# Point mutations in a minibinder against a Methylobacterium DUF3617 protein

The target was a DUF3617 family protein from Methylobacterium.

Target sequence: MTNRLRLALLCALLGLPCTAHAQAALRLEGSCEKLIVNGQDLSASCSDVLMNAVNRNRTSFDFSAKDGQTISFSGNGAQQEATEETDPLQPINLVMVGKDGTPTLAIGACRFSAPEPGRTAITCEASTADGRAFAGTFVTAAKAAEKGAPGAPAR

Starting minibinder sequence: STIEELIFLIQMNIGKLSETIDEADRAYVEEGDMFEFKYLVQGIKFLSNQLKFLVDMLIEEAESQ

This is the structural model for those sequences.
């Protein structure tokens, strides 16, 4: 290789951010205060890590229990901005139970509130057509994912 | 079926919208609470947008069959 530095520099200058696009998920550390999956209260076993991802127009919040149970709340509707009276919220139209589960149509929202200075509470609720209820509350000092900016690789 | 699920979700959304409108009416007319009223109107806006999204999905599903 007659100059790996030449090839590496070209990749560093041109291409490295494109690999960051494949990893547009944030690992938010904090406190899981509530997790309800299909009416079952898993709050005591809820993981203190929330995965937050933005893929094009779909925003997701993935709650996990320590036993491996997961619930993903996601929606492709535009986030509703805060007003003087309301916190910002993400409309939710899909839930997925388990990492390999089938996405199921739902109605709901994830709301972003400030229970204390410097902390954000992410409160998600959704219902499916067969009447199953899902909820989660996660509190973090970390900033939620910004649209277009990957968090995990710090890009 | 997906059509049946969408119809049920639309019905659920309409129920929530109706309840929210009733609460907004009471906040404005009976209580004179403009903060609560404006809060509930934002909820009406949210539910209306969600209803449109569900109807668009239902139209698309019907067209695919």
């Amino acid at each position: 290789m007659t100059n790996r530095l030449r090839l590496a520099l070209l990749c560093a200058l041109l291409g490295l951010p494109c690999t960051a696009h494949a990893q547009a998920a944030l690992r938010l550390e904090g406190s899981c205060e509530k997790l309800i999956v299909n009416g079952q209260d898993l709050s005591a076993s809820c993981s203190d890590v929330l995965m937050n991802a933005v893929n094009r127009n779909r925003t997701s919040f993935d709650f996990s229990a320590k036993d491996g149970q997961t619930i993903s709340f996601s929606g492709n509707g535009a986030q509703q901005e805060a007003t003087e009276e309301t916190d910002p919220l993400q409309p939710i139209n899909l839930v997925m139970v388990g990492k390999d589960g089938t996405p199921t149509l739902a109605i709901g929202a994830c709301r972003f509130s400030a229970p204390e200075p410097g902390r954000t509470a992410i409160t998600c609720e959704a219902s499916t057509a067969d009447g199953r209820a899902f909820a989660g509350t996660f509190v973090t000092a970390a900033k939620a994912a910004e649209k277009g900016a990957p968090g995990a690789p710090a890009r | 079926s997906t059509i049946e699920e969408l119809i049920f979700l639309i019905q659920m959304n309409i129920g929530k919208l109706s309840e929210t409108i009733d609460e907004a009416d009471r906040a404005y007319v009976e209580e004179g609470d403009m903060f609560e009223f404006k809060y509930l109107v934002q909820g009406i806006k949210f539910l209306s947008n969600q209803l449109k999204f569900l109807v668009d999905m239902l139209i698309e599903e019907a067209e695919s069959q």

All structures and binding outcomes described here were predicted computationally, and none was measured in an experiment.

## Step 1: Phe46 to Arg

Phe46, in the binder's second helix, was mutated to Arg. Its contacts were unknown, because the starting design, the initial reference for comparison, could not be placed reliably on the target. Predicted affinity was lower, and the mutation was dropped. The variant's placement was also uncertain, so contacts could not explain the loss.

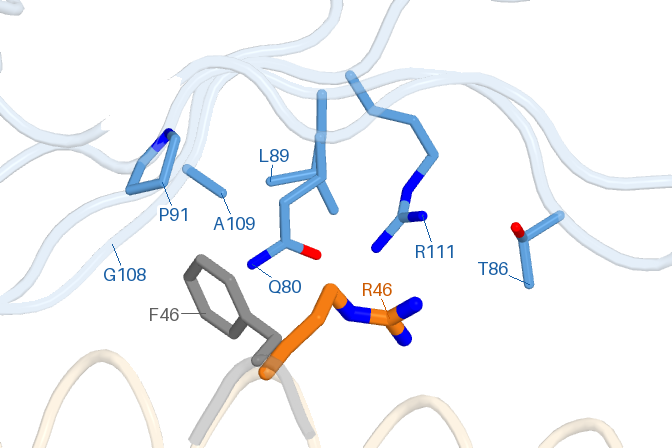
Phe46 to Arg, with the old side chain in gray, the new one in orange and target residues, including Gln80, Leu89, Pro91 and Ala109, in blue. Only one of the repeated predictions is pictured each time, with dashes for its possible hydrogen bonds; the description keeps to bonds found in a majority of the models.

## Step 2: Leu6 to His

In the binder's first helix, Leu6, which had no assignable partners, became His. This lowered predicted affinity, and Leu stayed. No dependable binding mode emerged. Histidine is more polar than leucine and less favorable in a helix, either of which may have mattered.

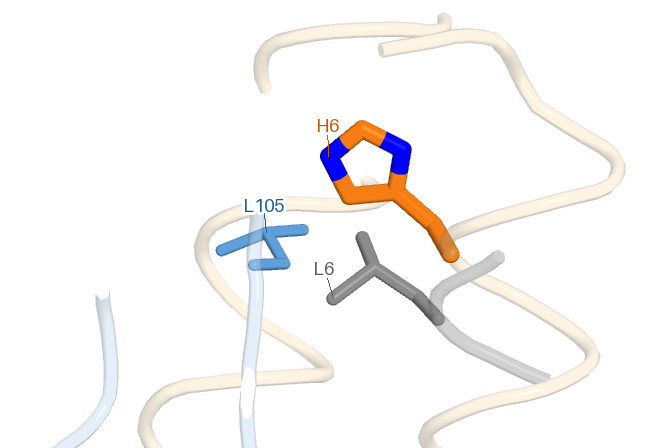
Leu6 to His, shown with target Leu105.

## Step 3: Met57 to Arg

Met57, late in the binder's second helix and likewise without defined contacts, was exchanged for the positively charged Arg. The variant had lower predicted affinity than the reference and was set aside. Its position on the target remained unresolved, as did the cause.

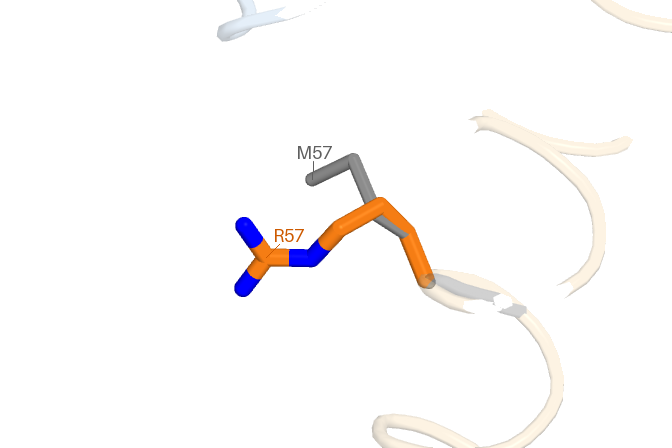
Met57 to Arg, with the old binder overlaid on the new pose and no target residue near enough to draw.

## Step 4: Met57 to Phe

The same Met57 was next changed to Phe, which is also hydrophobic but bulkier and more rigid. Predicted affinity again came out lower, leaving the reference in place. There was no trustworthy complex from which to read a reason.

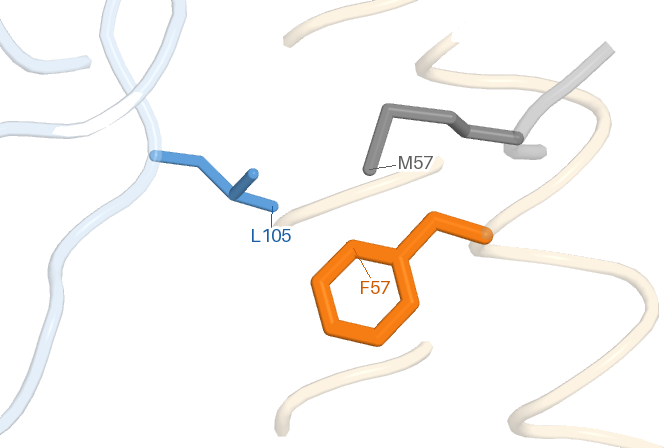
Met57 to Phe, shown with target Leu105.

## Step 5: Phe35 to Leu

Phe35, early in the binder's second helix and with no established partner, was replaced by the smaller Leu. Lower predicted affinity meant that Phe was retained. The modelled docking was too uncertain to show whether the ring had served the interface or the binder's own fold.

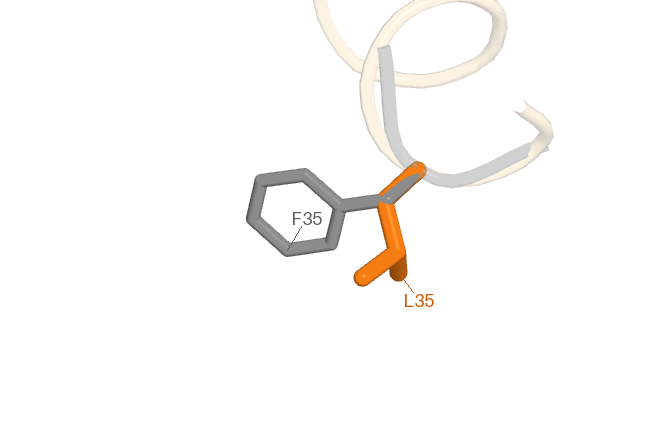
Phe35 to Leu, with the old binder superimposed on the new pose and no target residue within drawing range.

## Step 6: Phe8 to Lys

Phe8, in the binder's first helix and also without defined contacts, was mutated to Lys. Predicted affinity was much higher, and this variant became the reference. The binder now had a well-defined position, with Lys8 resting against target Ala129. Lysine can lay its aliphatic stem on a small residue while keeping its charge in water. Removing an aromatic ring may also have discouraged competing orientations, although the contacts alone did not establish this.

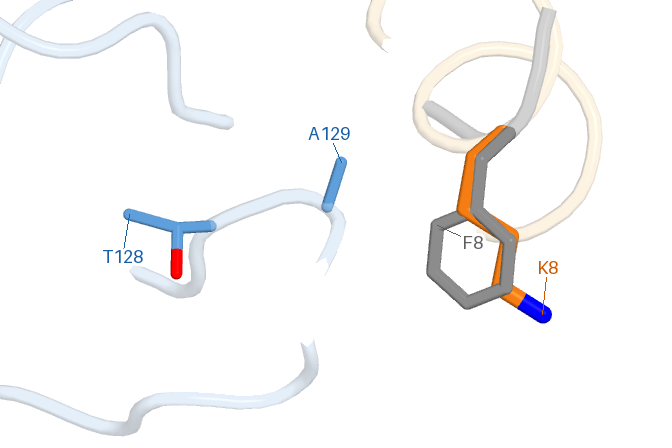
Phe8 to Lys, shown with target Thr128 and Ala129.

## Step 7: Gln42 to His

Gln42, in the binder's second helix, became His. The glutamine had hydrogen-bonded to target Gln80 through both backbone and side chain, and had lain against target Thr83 and Thr86. Predicted affinity was about the same, so the reference stood.

His42 kept the backbone bond and the threonine contacts but lacked the side-chain bond. Binder Lys45 also lost contact with target Gln80, and binder Gln50 lost its hydrogen bond to the backbone of target Ile92. These interactions apparently contributed little, or their loss was offset.

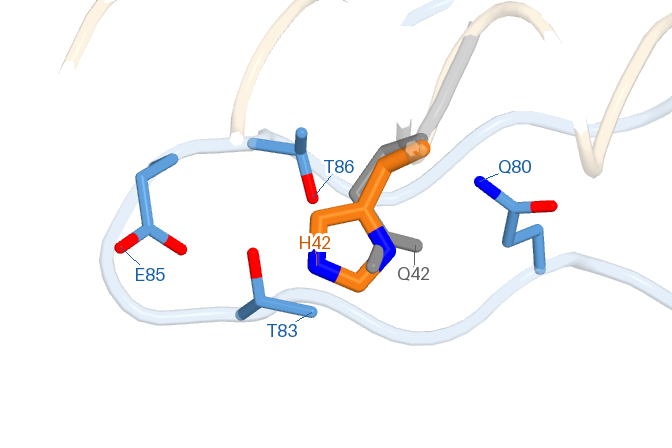
Gln42 to His, shown with target Gln80, Thr83, Glu85 and Thr86.

## Step 8: Tyr39 to Lys

Tyr39 of the binder's second helix, which contacted target Glu85 and Thr86, was changed to Lys. The mutation gave higher predicted affinity and joined Lys8 in the reference. Lys39 touched only Thr86, while farther along the helix binder Phe53 gained contact with target Asn93. A positive charge plausibly suited the target loop carrying Glu84 and Glu85, although no salt bridge was seen.

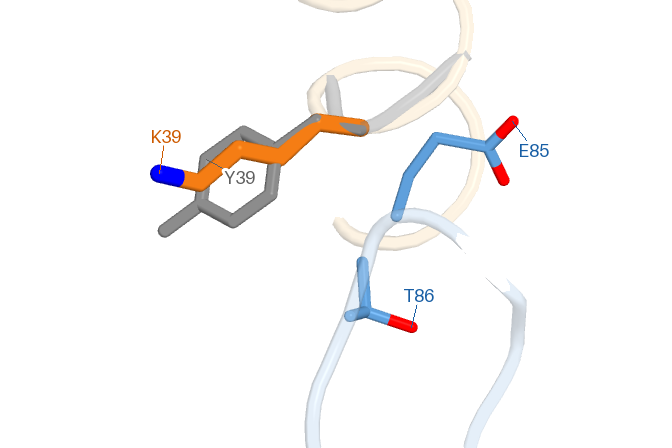
Tyr39 to Lys, shown with target Glu85 and Thr86.

## Step 9: Glu5 to Gln

Glu5, which sat against target Ala129 from the binder's first helix, was replaced by its neutral counterpart Gln. Predicted affinity hardly moved, and Glu was kept. Gln5 made the same contact, suggesting that the charge was unimportant there.

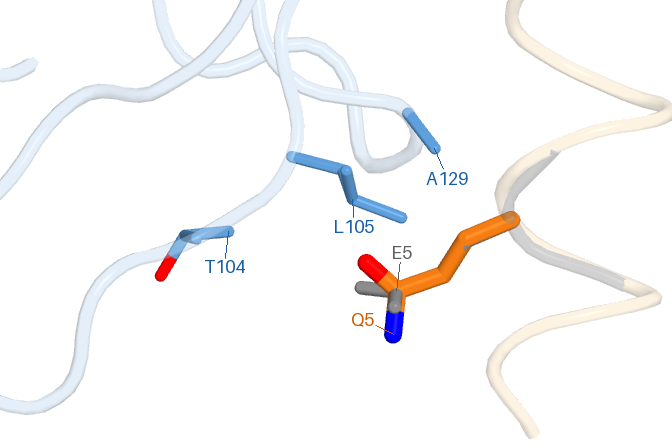
Glu5 to Gln, shown with target Thr104, Leu105 and Ala129.

## Step 10: Met57 to Gln

Binder Met57, which in this reference only grazed target Asn93 and Leu105, was mutated to Gln. With predicted affinity essentially unchanged, the mutation was not adopted. Gln57 brushed the same residues, as might be expected of a similarly sized side chain at the interface's edge. Arg and Phe had been tested in the starting design, so their losses were not directly comparable.

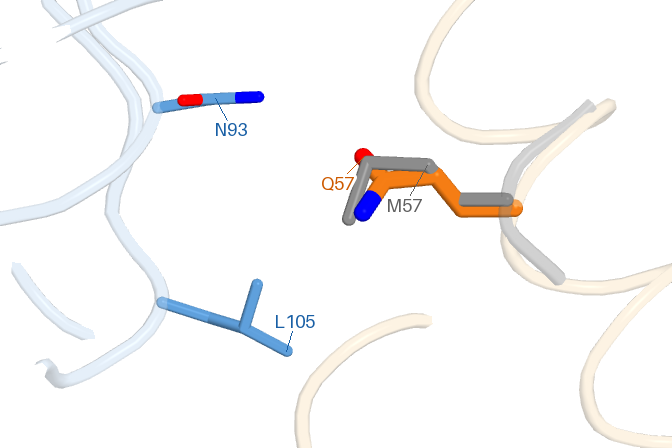
Met57 to Gln, shown with target Asn93 and Leu105.

## Step 11: Gln42 to His, with Lys39 present

Binder Gln42, still hydrogen-bonded to target Gln80 and touching target Thr83 and Thr86, was changed to His in the newer reference. Predicted affinity was once more similar, and Gln remained. The backbone bond and threonine contacts survived, while target Gln80 lost the side-chain bond and its contact with binder Lys45. This reinforced the inference that the side-chain bond was dispensable.

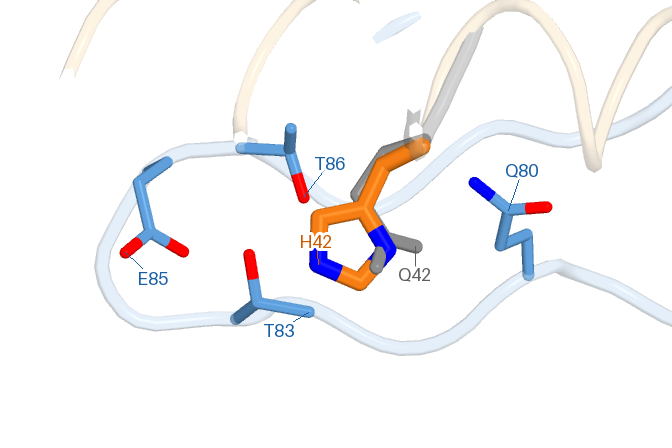
Gln42 to His in the Lys39 background, shown with target Gln80, Thr83, Glu85 and Thr86.

## Step 12: Phe53 to Asp

Phe53, in the binder's second helix, lay against target Asn76 and Asn93 and was mutated to Asp. Predicted affinity was higher, and the variant became the reference, retaining Lys8 and Lys39.

Asp53 made only glancing contact with target Gly77. Elsewhere, binder Asn13 came to rest on target Ile107, binder Met12 and Leu54 left that residue, and binder Leu9 lost contact with target Thr128. The gain thus came despite lost packing. A large nonpolar ring may have been poorly matched to the polar asparagines, and a short, hydrated side chain may have let the helices settle differently.

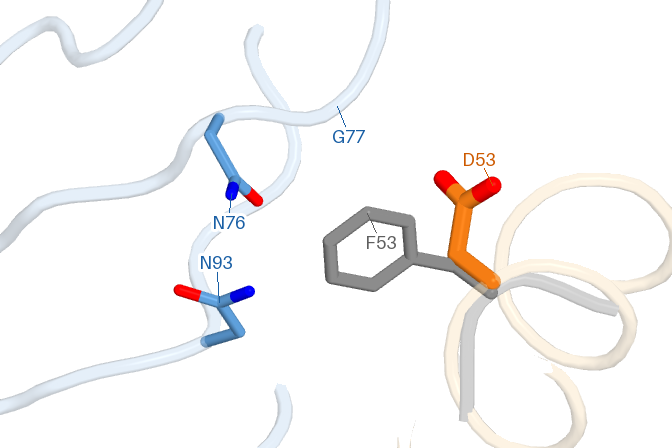
Phe53 to Asp, shown with target Asn76, Gly77 and Asn93.

## Step 13: Ala62 to Ile

Ala62, near the end of the binder's second helix and without persistent target contact, became Ile. Predicted affinity stayed level, and the reference was kept. Ile62 did not engage the target either, probably because it lay beyond the binding surface.

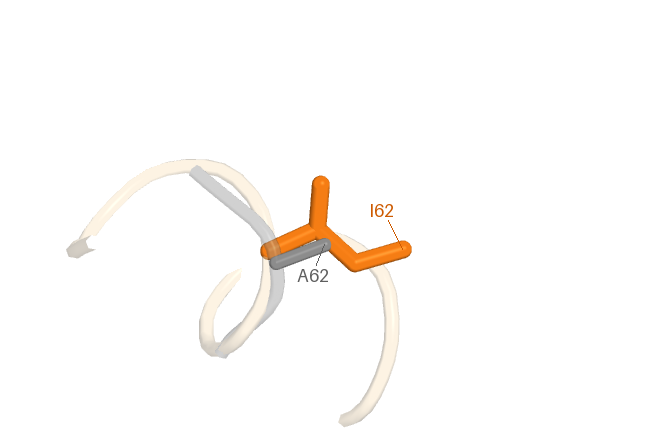
Ala62 to Ile, with no target residue close enough to be shown.

## Step 14: Lys45 to Gln

Lys45, a residue of the binder's second helix that leaned on target Gln80, was replaced by Gln. There was no appreciable change in predicted affinity, so Lys stayed. Gln45 only skimmed Gln80, implying that neither close packing nor positive charge was essential here.

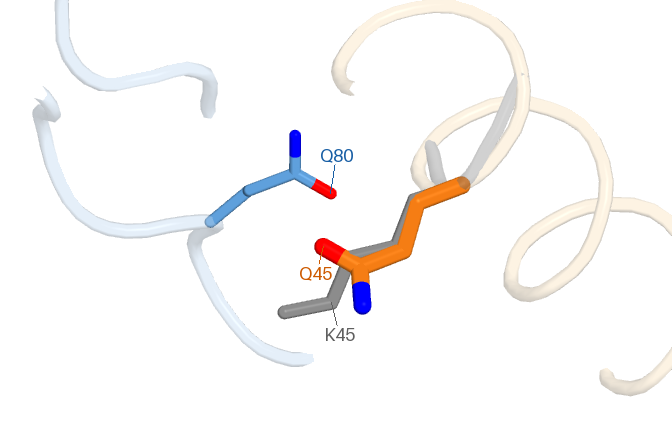
Lys45 to Gln, shown with target Gln80.

## Step 15: Gln42 to Tyr

Binder Gln42 was mutated to Tyr. In this reference it touched target Thr83 and Thr86 and bonded to target Gln80 through its backbone alone. The variant was comparable in predicted affinity and was not carried forward. Tyr42 preserved all these interactions, as His had, consistent with a main-chain bond that depended little on the side chain.

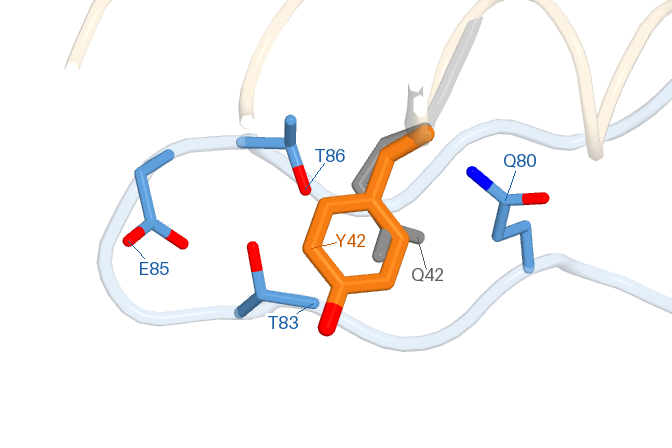
Gln42 to Tyr, shown with target Gln80, Thr83, Glu85 and Thr86.

## Step 16: Phe35 to Asn

Binder Phe35, now resting against target Glu85, was changed to the small, polar Asn. Predicted affinity remained close to that of the reference, which was retained. Asn35 scarcely reached Glu85, but binder Lys39 gained contact with it, possibly compensating for the missing ring.

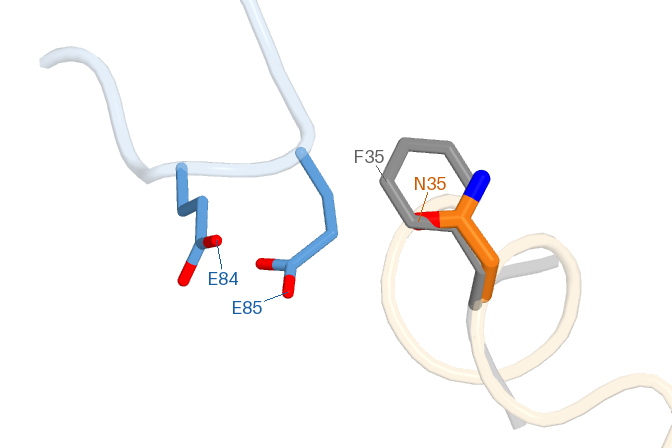
Phe35 to Asn, shown with target Glu84 and Glu85.

## Step 17: Phe35 to Tyr

Mutating binder Phe35 to Tyr added a hydroxyl to the ring that contacted target Glu85. This left predicted affinity much as it was, and Phe was kept. Tyr35 held the same contact, with no evident benefit from the hydroxyl. The position appeared tolerant in this background, and the loss with Leu in the starting design remained unexplained.

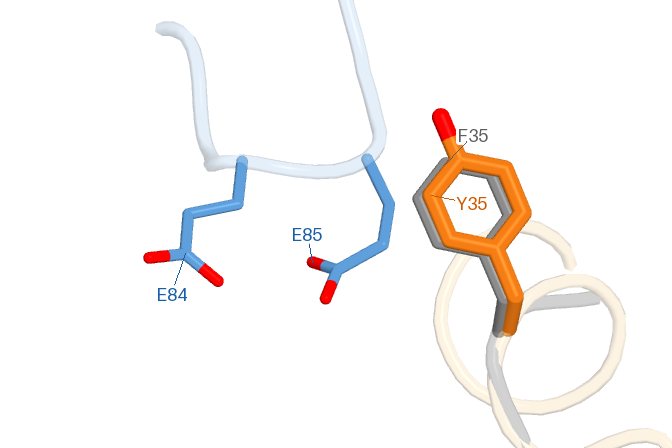
Phe35 to Tyr, shown with target Glu84 and Glu85.

## Phe8 to Lys, Tyr39 to Lys and Phe53 to Asp combined

The best design was the reference established in step 12. It carried these three mutations, had a confidently modelled interface and showed much higher predicted affinity than the start.

Final sequence: STIEELIKLIQMNIGKLSETIDEADRAYVEEGDMFEFKKLVQGIKFLSNQLKDLVDMLIEEAESQ

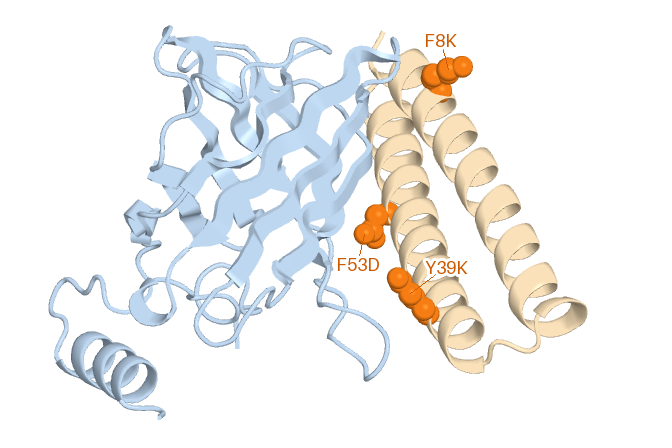
The final complex, with the target in pale blue, the binder in pale orange and the side chains that differ from the start as orange spheres.

## What the predictions favored

The favored binder engaged the target with both helices. On the first, Leu6 met target Leu105, Leu9 covered target Leu105, Ala106, Ile107 and Ala129, and Asn13 touched target Ile107. On the second, Phe46 lay among target Gln80, Leu89, Gln90, Pro91 and Ala109. The backbones of binder residues 42 and 46 hydrogen-bonded to target Gln80, and binder Gln50 bonded to the backbone of target Gly108. This suggested a need for hydrophobic side chains at binder positions 6, 9 and 46 and a hydrogen-bonding one at 50, although positions 9 and 50 were never varied.

Around this core, the predictions favored charged residues over aromatic rings at three binder positions: Lys at 8, Lys at 39 beside the target's acidic loop, and Asp at 53. Positions 5, 42, 45 and 62 tolerated the substitutions tried, as did 35 and 57 in the later references.

The predictions argued against restoring the original aromatics at 8, 39 and 53. They also disfavored His at 6, Arg at 46, Leu at 35 and Arg or Phe at 57, though these were tested only in a design whose placement on the target was uncertain.